Substitutions in a nanobody against a Flavobacterium DUF835 protein

The target is a DUF835 domain-containing protein from Flavobacterium.

Target sequence: MNLFEECIEVLGESARVLDKTETDIVFKKFENSVPITWYGRIDWENLNDFEEIQNSKEILNHIRAEDKCLVLWNDMSLPVIETTVASFLENIDDVLEVSFDTWLVVNSKNVIIEFFHDRLIKLVKTNYGLLG

Starting nanobody, numbered sequentially along the chain: QVQLVESGGGLVQPGGSLRLSCAASGFTISTYLMGWYRQAPGKQRELVARFASGVFSDYADSVKGRFTISGDNAKNTVYLQMNSLKPEDTAVYYCNAILRVGGIRGGSYYYWGQGTQVTVSS

A model of the two together, with the target as the first chain:
């Protein structure tokens, strides 16, 4: 069982695996909502406002535990999944082990969060474009 | 035409060292995300290390502190210095280059080398 399958098993019924069409739409909107570097990360130097997060639970200062969120992995073979912020945080190590870069998108709050493999967490509130 | 040619694999005892090389042609390594992947028999291919020239390097947890990725722009070559090798490091190692033209998934092109075998025998 690979790391993605282990992650889905841990999340259980809280996770919905998006199909290819849904995944492609989510990534397209994500890529249009923030500047992307040539090396495939959010280009934080070209954003005026963003916040560095020291502890993953601090994201709850910006989003609610019951909010729906989309988990995007930087691995083109993987689908997007939908879960709750609570379930993501409870299982964050399993989610983050799947890929070196992971993004959390919370459409209800217009928040995008980037998790680097080296545990650096950055958060931006978008005004435009990301799935409404 | 983009080509990646790996070399430097071989048989080594546990605790030993090897340096893998990835000679690139058809592009400049400073403008691509360069990486090393490995695939052991019966396992999925996994990312070992990534290198964006002048920006960052990062590593899988299983190799952090033991492996170092680096680049030589003058030789257009990426290296993987592998120290303190363990039997679990036994795999075919592949060099990879990624060109991103318009985003993360749309307009991304992946290029692979042929692979080089690393065997750490106890």
């Amino acid at each position: 069982m690979n790391l993605f399958e282990e992650c889905i098993e841990v999340l259980g019924e809280s996770a919905r695996v998006l199909d290819k069409t849904e995944t492609d739409i989510v990534f397209k909107k994500f890529e249009n909502s923030v500047p992307i570097t040539w090396y495939g990360r959010i280009d934080w130097e070209n954003l005026n406002d963003f916040e560095e997060i020291q502890n993953s639970k601090e994201i709850l200062n910006h989003i609610r535990a019951e909010d729906k969120c989309l988990v995007l992995w930087n691995d083109m073979s993987l689908p997007v999944i939908e879960t709750t912020v609570a379930s993501f945080l409870e299982n964050i190590d399993d989610v983050l082990e799947v890929s070196f870069d992971t993004w959390l998108v919370v459409n209800s709050k217009n928040v995008i969060i980037e998790f680097f493999h080296d545990r650096l967490i950055k958060l931006v509130k978008t005004n435009y474009g990301l799935l409404g | 035409q983009v080509q990646l040619v790996e070399s430097g694999g071989g048989l080594v005892q546990p605790g030993g060292s090897l340096r893998l090389s990835c000679a690139a042609s058809g592009f400049t390594i400073s403008t691509y995300l360069m990486g090393w992947y490995r695939q052991a028999p019966g396992k999925q291919r996994e990312l070992v290390a990534r290198f964006a020239s002048g920006v960052f390097s990062d590593y899988a947890d299983s190799v952090k502190g033991r492996f170092t990725i680096s680049g030589d722009n003058a030789k257009n070559t990426v290296y993987l210095q592998m120290n303190s090798l363990k039997p679990e490091d036994t795999a075919v190692y592949y060099c990879n280059a990624i060109l991103r033209v318009g985003g993360i998934r749309g307009g991304s092109y992946y290029y692979w080398g042929q692979g080089t075998q690393v065997t750490v025998s106890s």

All structures and binding outcomes here come from prediction rather than experiment.

Round 1 introduces L33I, Y59E and G102D into the starting nanobody, and predicted binding is weaker. I33 sits more firmly against target Y39 than leucine does, and E59 keeps the backbone hydrogen bond to target H117. Position 102 loses its glancing contact with target E31, possibly because the two acids repel. The starting design remains the parent sequence.

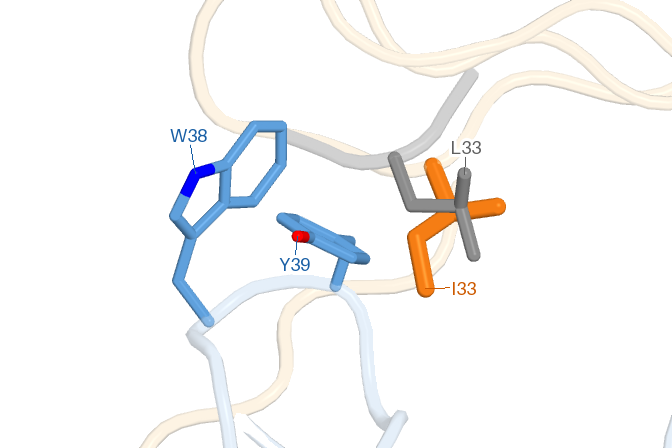
L33I beside target W38 and Y39, with the old side chain gray, the new one orange and target residues blue. Dashes in these pictures mark polar contacts in a single prediction; some don't hold up in repeat predictions, and the text doesn't count them.

Round 2 combines L99K, V101L and G107D in CDR3 and is predicted to strengthen binding. K99 now grazes target W38, while positions 101 and 107 still have no lasting contact. Nanobody R100 gains a backbone-to-backbone hydrogen bond with W38, suggesting that the substitutions help indirectly by settling the loop. All three enter the parent sequence.

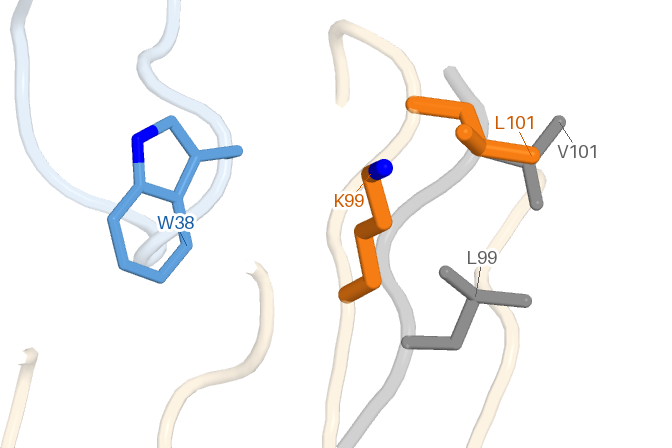
L99K and V101L with target W38.

In round 3, T31R and F56Y leave predicted binding about the same. Position 31 only brushes target W38 with either side chain. Y56 preserves the ring's contacts with target Y39 and R41 and also reaches F116, so the added hydroxyl appears to be tolerated. Neither substitution is kept.

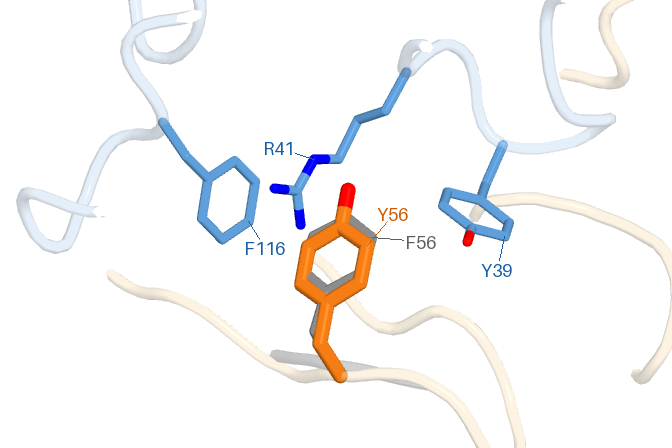
F56Y with target Y39, R41 and F116.

Round 4 pairs I98T with I104L and is expected to reduce affinity. L104 occupies the same largely hydrophobic pocket around target F27, I36 and W103, even adding F30. However, position 98 loses its light touch on target W38, and nanobody A52 and A60 stop packing against target W38 and F100, respectively. These losses may outweigh the gain, and the parent sequence stands.

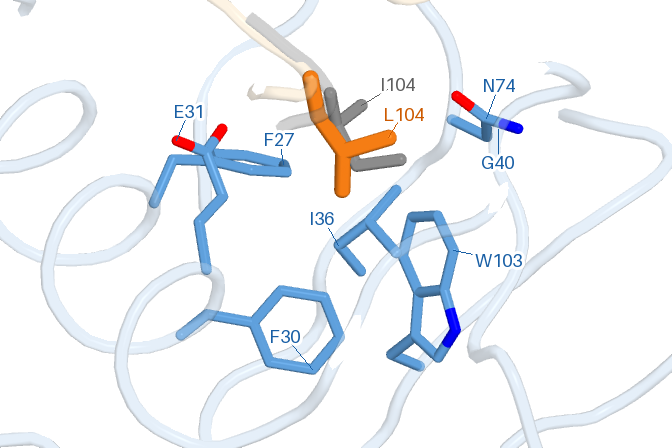
I104L among target F27, F30, I36 and W103.

Round 5 tries L33K, D58Y and Y59F, which are predicted to weaken binding greatly and are discarded. The variant cannot be placed reliably on the target, so only the old contacts offer clues. L33 rests against target Y39, and D58 forms a salt bridge with target R41. Adding charge at the first site and removing it at the second could both be costly.

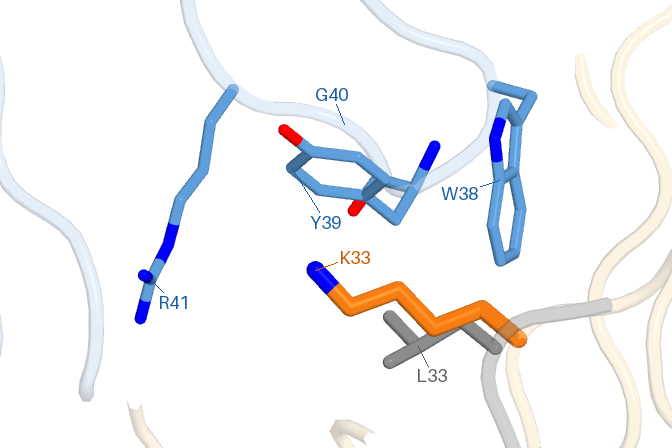
L33K laid onto the parent pose, with target W38, Y39, G40 and R41.

With V55P, Y59F and G102S in round 6, predicted binding is much weaker. F59 retains the backbone bond to target H117, but P55 leaves target Y39, and S102 no longer brushes target E31 and I36. Nanobody R100 also loses its hold on target W38 and G40. Introducing proline and removing glycine both restrict a backbone, which may distort these loops. The parent sequence is unchanged.

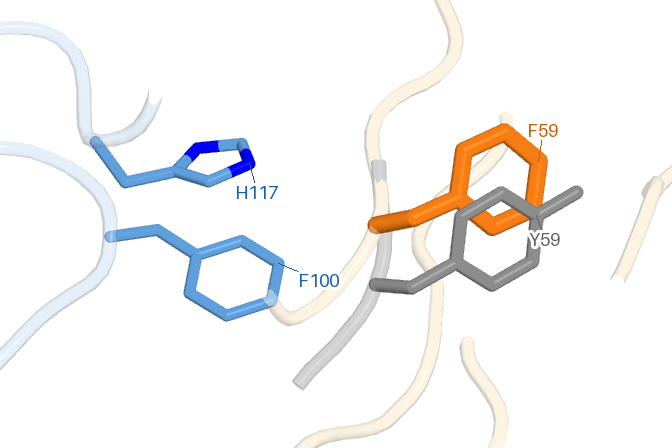
Y59F with target F100 and H117.

Round 7 makes S30K and Y110D, a pair expected to enhance affinity. Position 30 still only skims target W38, and position 110 has no persistent contact before or after. Nanobody K99 now packs against W38, where its methylene groups can suit the indole ring, although the contacts do not show how the substitutions bring this about. Both join the parent sequence.

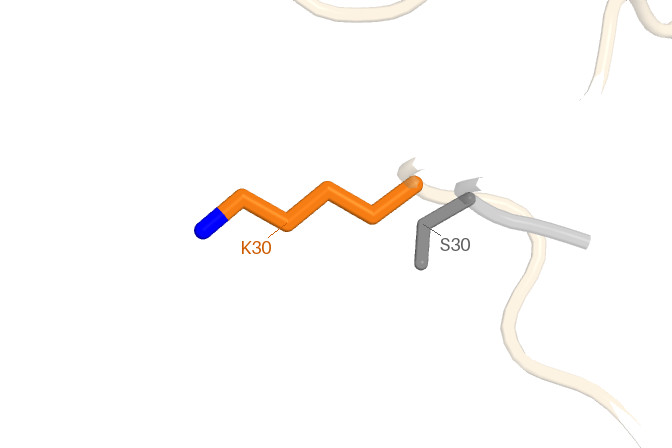
S30K, with no target residue near enough to be drawn.

In round 8, L33R, A52V and R100S are predicted to be harmful. R33 adds a hydrogen bond to the backbone of target Y39, and V52 keeps alanine's contacts with target W38 and Y39. S100 preserves the backbone bond to W38 but no longer reaches target G40. The lost reach may matter, though the three effects cannot be separated. None is retained.

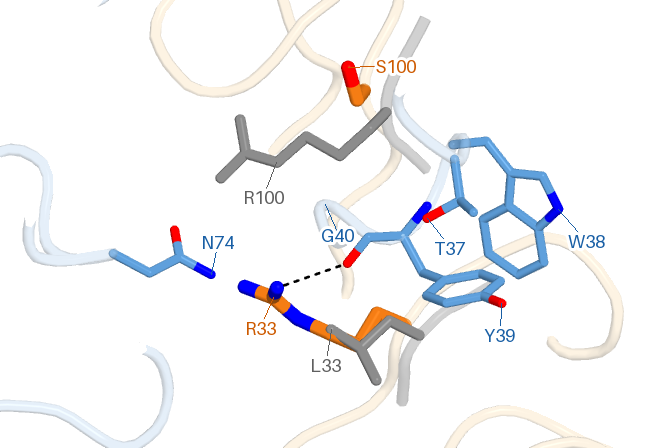
R100S and L33R with target W38, Y39 and G40.

Round 9 alters CDR2 with V55F, F56Q and Y59V and is predicted to destabilize the complex severely. F55 gains contact with target W38, Q56 hydrogen bonds to target R41 where the ring had packed, and V59 keeps its backbone bond. Meanwhile, nanobody D58 loses its salt bridge, K99 its packing against W38, and R100 its contact with target G40. The new contacts seem a poor exchange, and the variant is dropped.

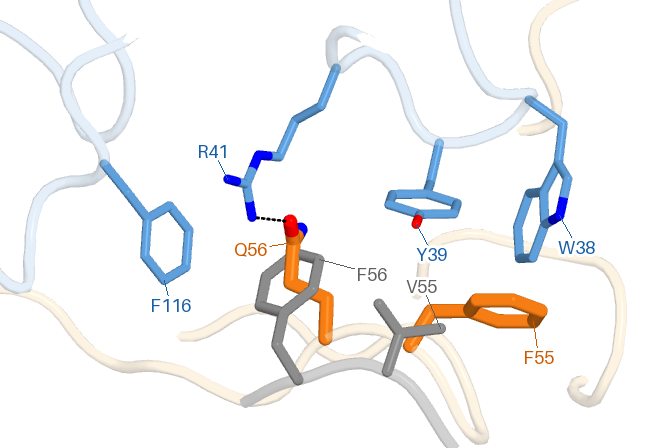
F56Q and V55F with target W38, Y39, R41 and F116.

V55A and Y59W, in round 10, are predicted to weaken binding. A55 still meets target Y39, but W59 loses the backbone bond to target H117 and only grazes that residue and F100. The salt bridge from nanobody D58 to target R41 also disappears, perhaps because the bulky indole displaces this stretch of chain. The parent sequence stays.

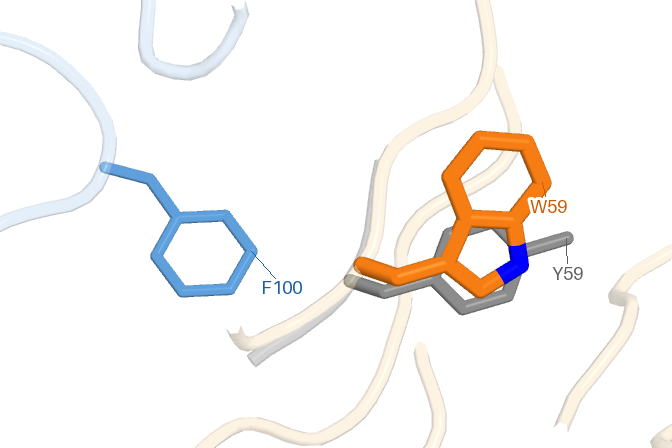
Y59W beside target F100.

Round 11 brings K99R, G103Y and R105E, and predicted binding is far weaker. In the parent sequence, R105 lies against target F27 and M76 and hydrogen bonds to the target backbone at W73, D75 and L78. Glutamate cannot donate such bonds, and E105 has no stable contact. Although Y103 engages target E31, R99 loosens from target W38 and nanobody I104 loses part of its pocket. The substitutions are set aside.

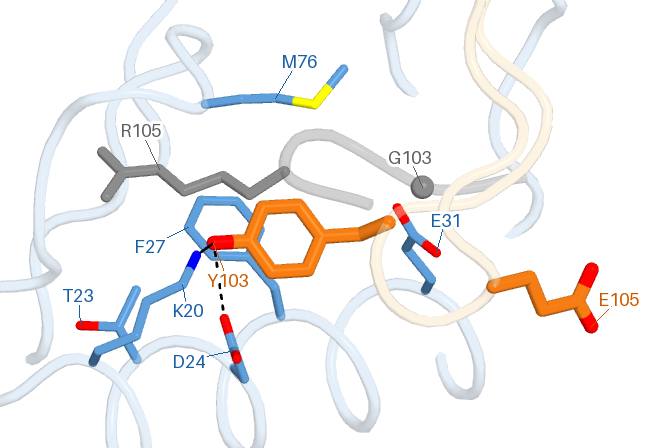
R105E and G103Y with target F27, E31 and M76, the parent nanobody laid onto the new pose.

In round 12, R50V, F56Y and D58F are expected to reduce affinity sharply. R50 and D58 form salt bridges with target D101 and R41, respectively, and both bridges vanish. V50 falls out of contact, while F58 still lies against target F100 and H117. Nanobody Y59 loses its backbone bond as well. Since F56Y appears tolerated in round 3, the loss of the charged pair is the likelier cause. Nothing is carried forward.

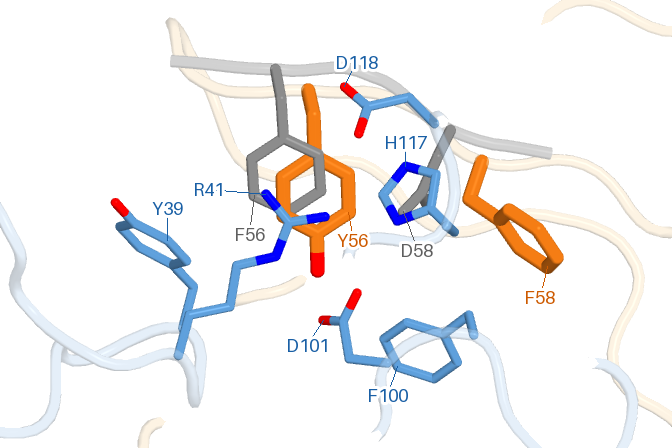
F56Y and D58F with target Y39, R41, F100, D101 and H117.

Round 13 tests R50S, F56R and I104K, which are predicted to be very harmful and are not adopted. No dependable model of the complex emerges. Judging from the old contacts, S50 would forfeit the bridge to target D101, R56 would bring like charge toward target R41, and K104 would put a charge among target F27, I36 and W103.

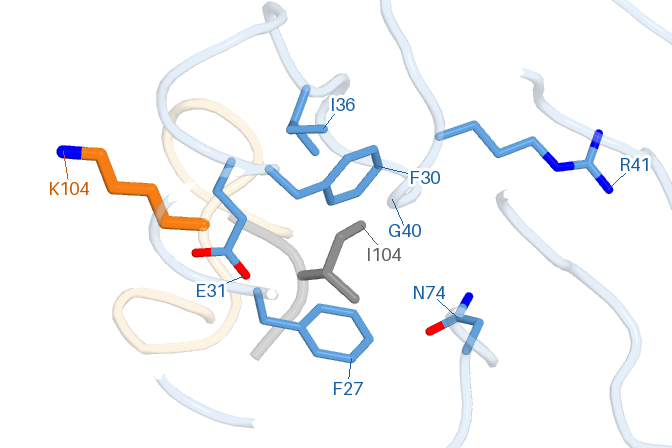
I104K laid onto the parent pose, with target F27, F30, E31 and I36.

Predicted binding is much weaker with F56L and R105P in round 14. L56 keeps target Y39 but loses R41. P105, which has no hydrogen bond donor, gives up the arginine's network and touches target K28 instead. The nanobody shifts on the target, breaking its D58 salt bridge and drawing its I104 away from target F27. The parent sequence is retained.

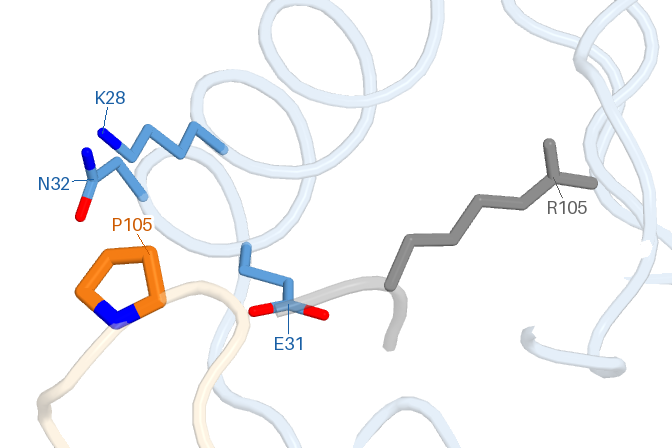
R105P with target K28, E31 and N32, the parent nanobody laid onto the new pose.

Round 15 combines R50G, Y59H and G106R and is predicted to destabilize the complex greatly, leaving its geometry uncertain. Glycine cannot replace the contacts of R50 with target F100 and D101, and arginine may crowd the loop where G106 brushes target E31. Either could contribute, as could Y59H, and the variant is discarded.

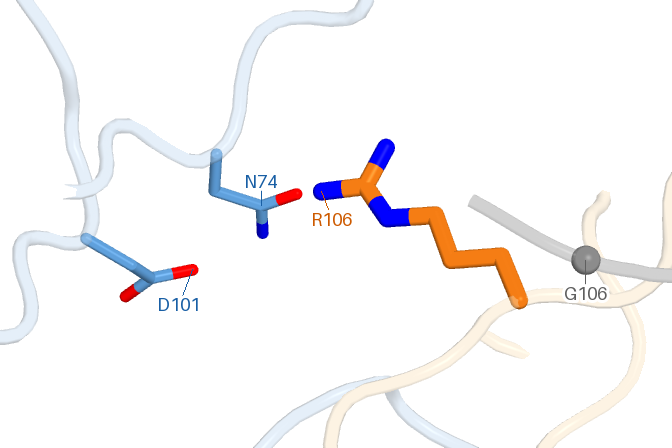
G106R laid onto the parent pose, with target N74 and D101.

In round 16, R100M and R105G are expected to reduce affinity greatly, and the prediction gives no trustworthy placement. Methionine might retain some of the packing of R100 against target W38 and G40, but glycine removes the entire side chain that links position 105 to the target backbone. That loss is a plausible cause, though it is not isolated. Neither substitution is kept.

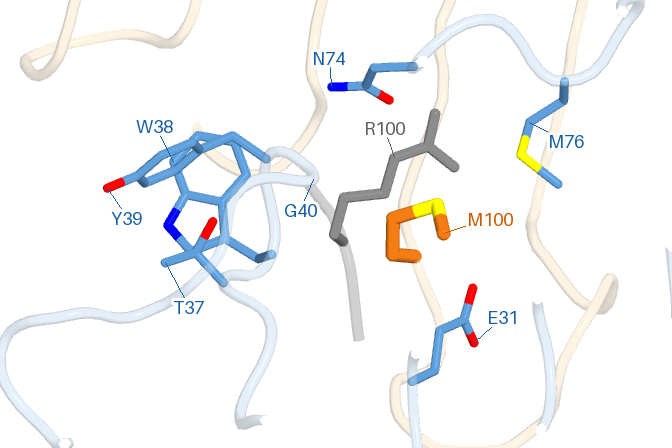
R100M with target E31, W38, Y39 and G40.

The best design is the parent sequence established in round 7, carrying S30K, L99K, V101L, G107D and Y110D. Its predicted binding is far stronger than that of the starting nanobody, and its interface is modelled with confidence.

Final sequence: QVQLVESGGGLVQPGGSLRLSCAASGFTIKTYLMGWYRQAPGKQRELVARFASGVFSDYADSVKGRFTISGDNAKNTVYLQMNSLKPEDTAVYYCNAIKRLGGIRGDSYDYWGQGTQVTVSS

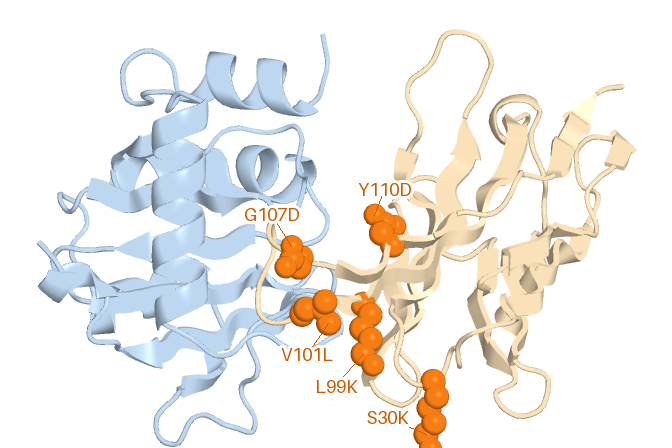
The whole final complex, with the target pale blue, the nanobody pale orange and side chains that differ from the start as orange spheres.

Against this target, the predictions favor a CDR3 with isoleucine at 104 for the pocket around target F27, I36 and W103, and arginine at 105 to donate hydrogen bonds to the target backbone. The long side chains of nanobody K99 and R100 suit target W38. In CDR2, they favor R50 and D58 opposite target D101 and R41, compact nonpolar residues at 52 and 55 against target Y39, an aromatic ring at 56, and a backbone at 59 that can reach target H117.

The predictions disfavor combinations that remove the salt bridges, replace R105, put charge in the hydrophobic pocket, or substitute nanobody glycines 102, 103 and 106. Because every round changes several residues, these individual preferences are inferences. The predicted gains come from positions that initially have little or no target contact, with the central side chains left in place.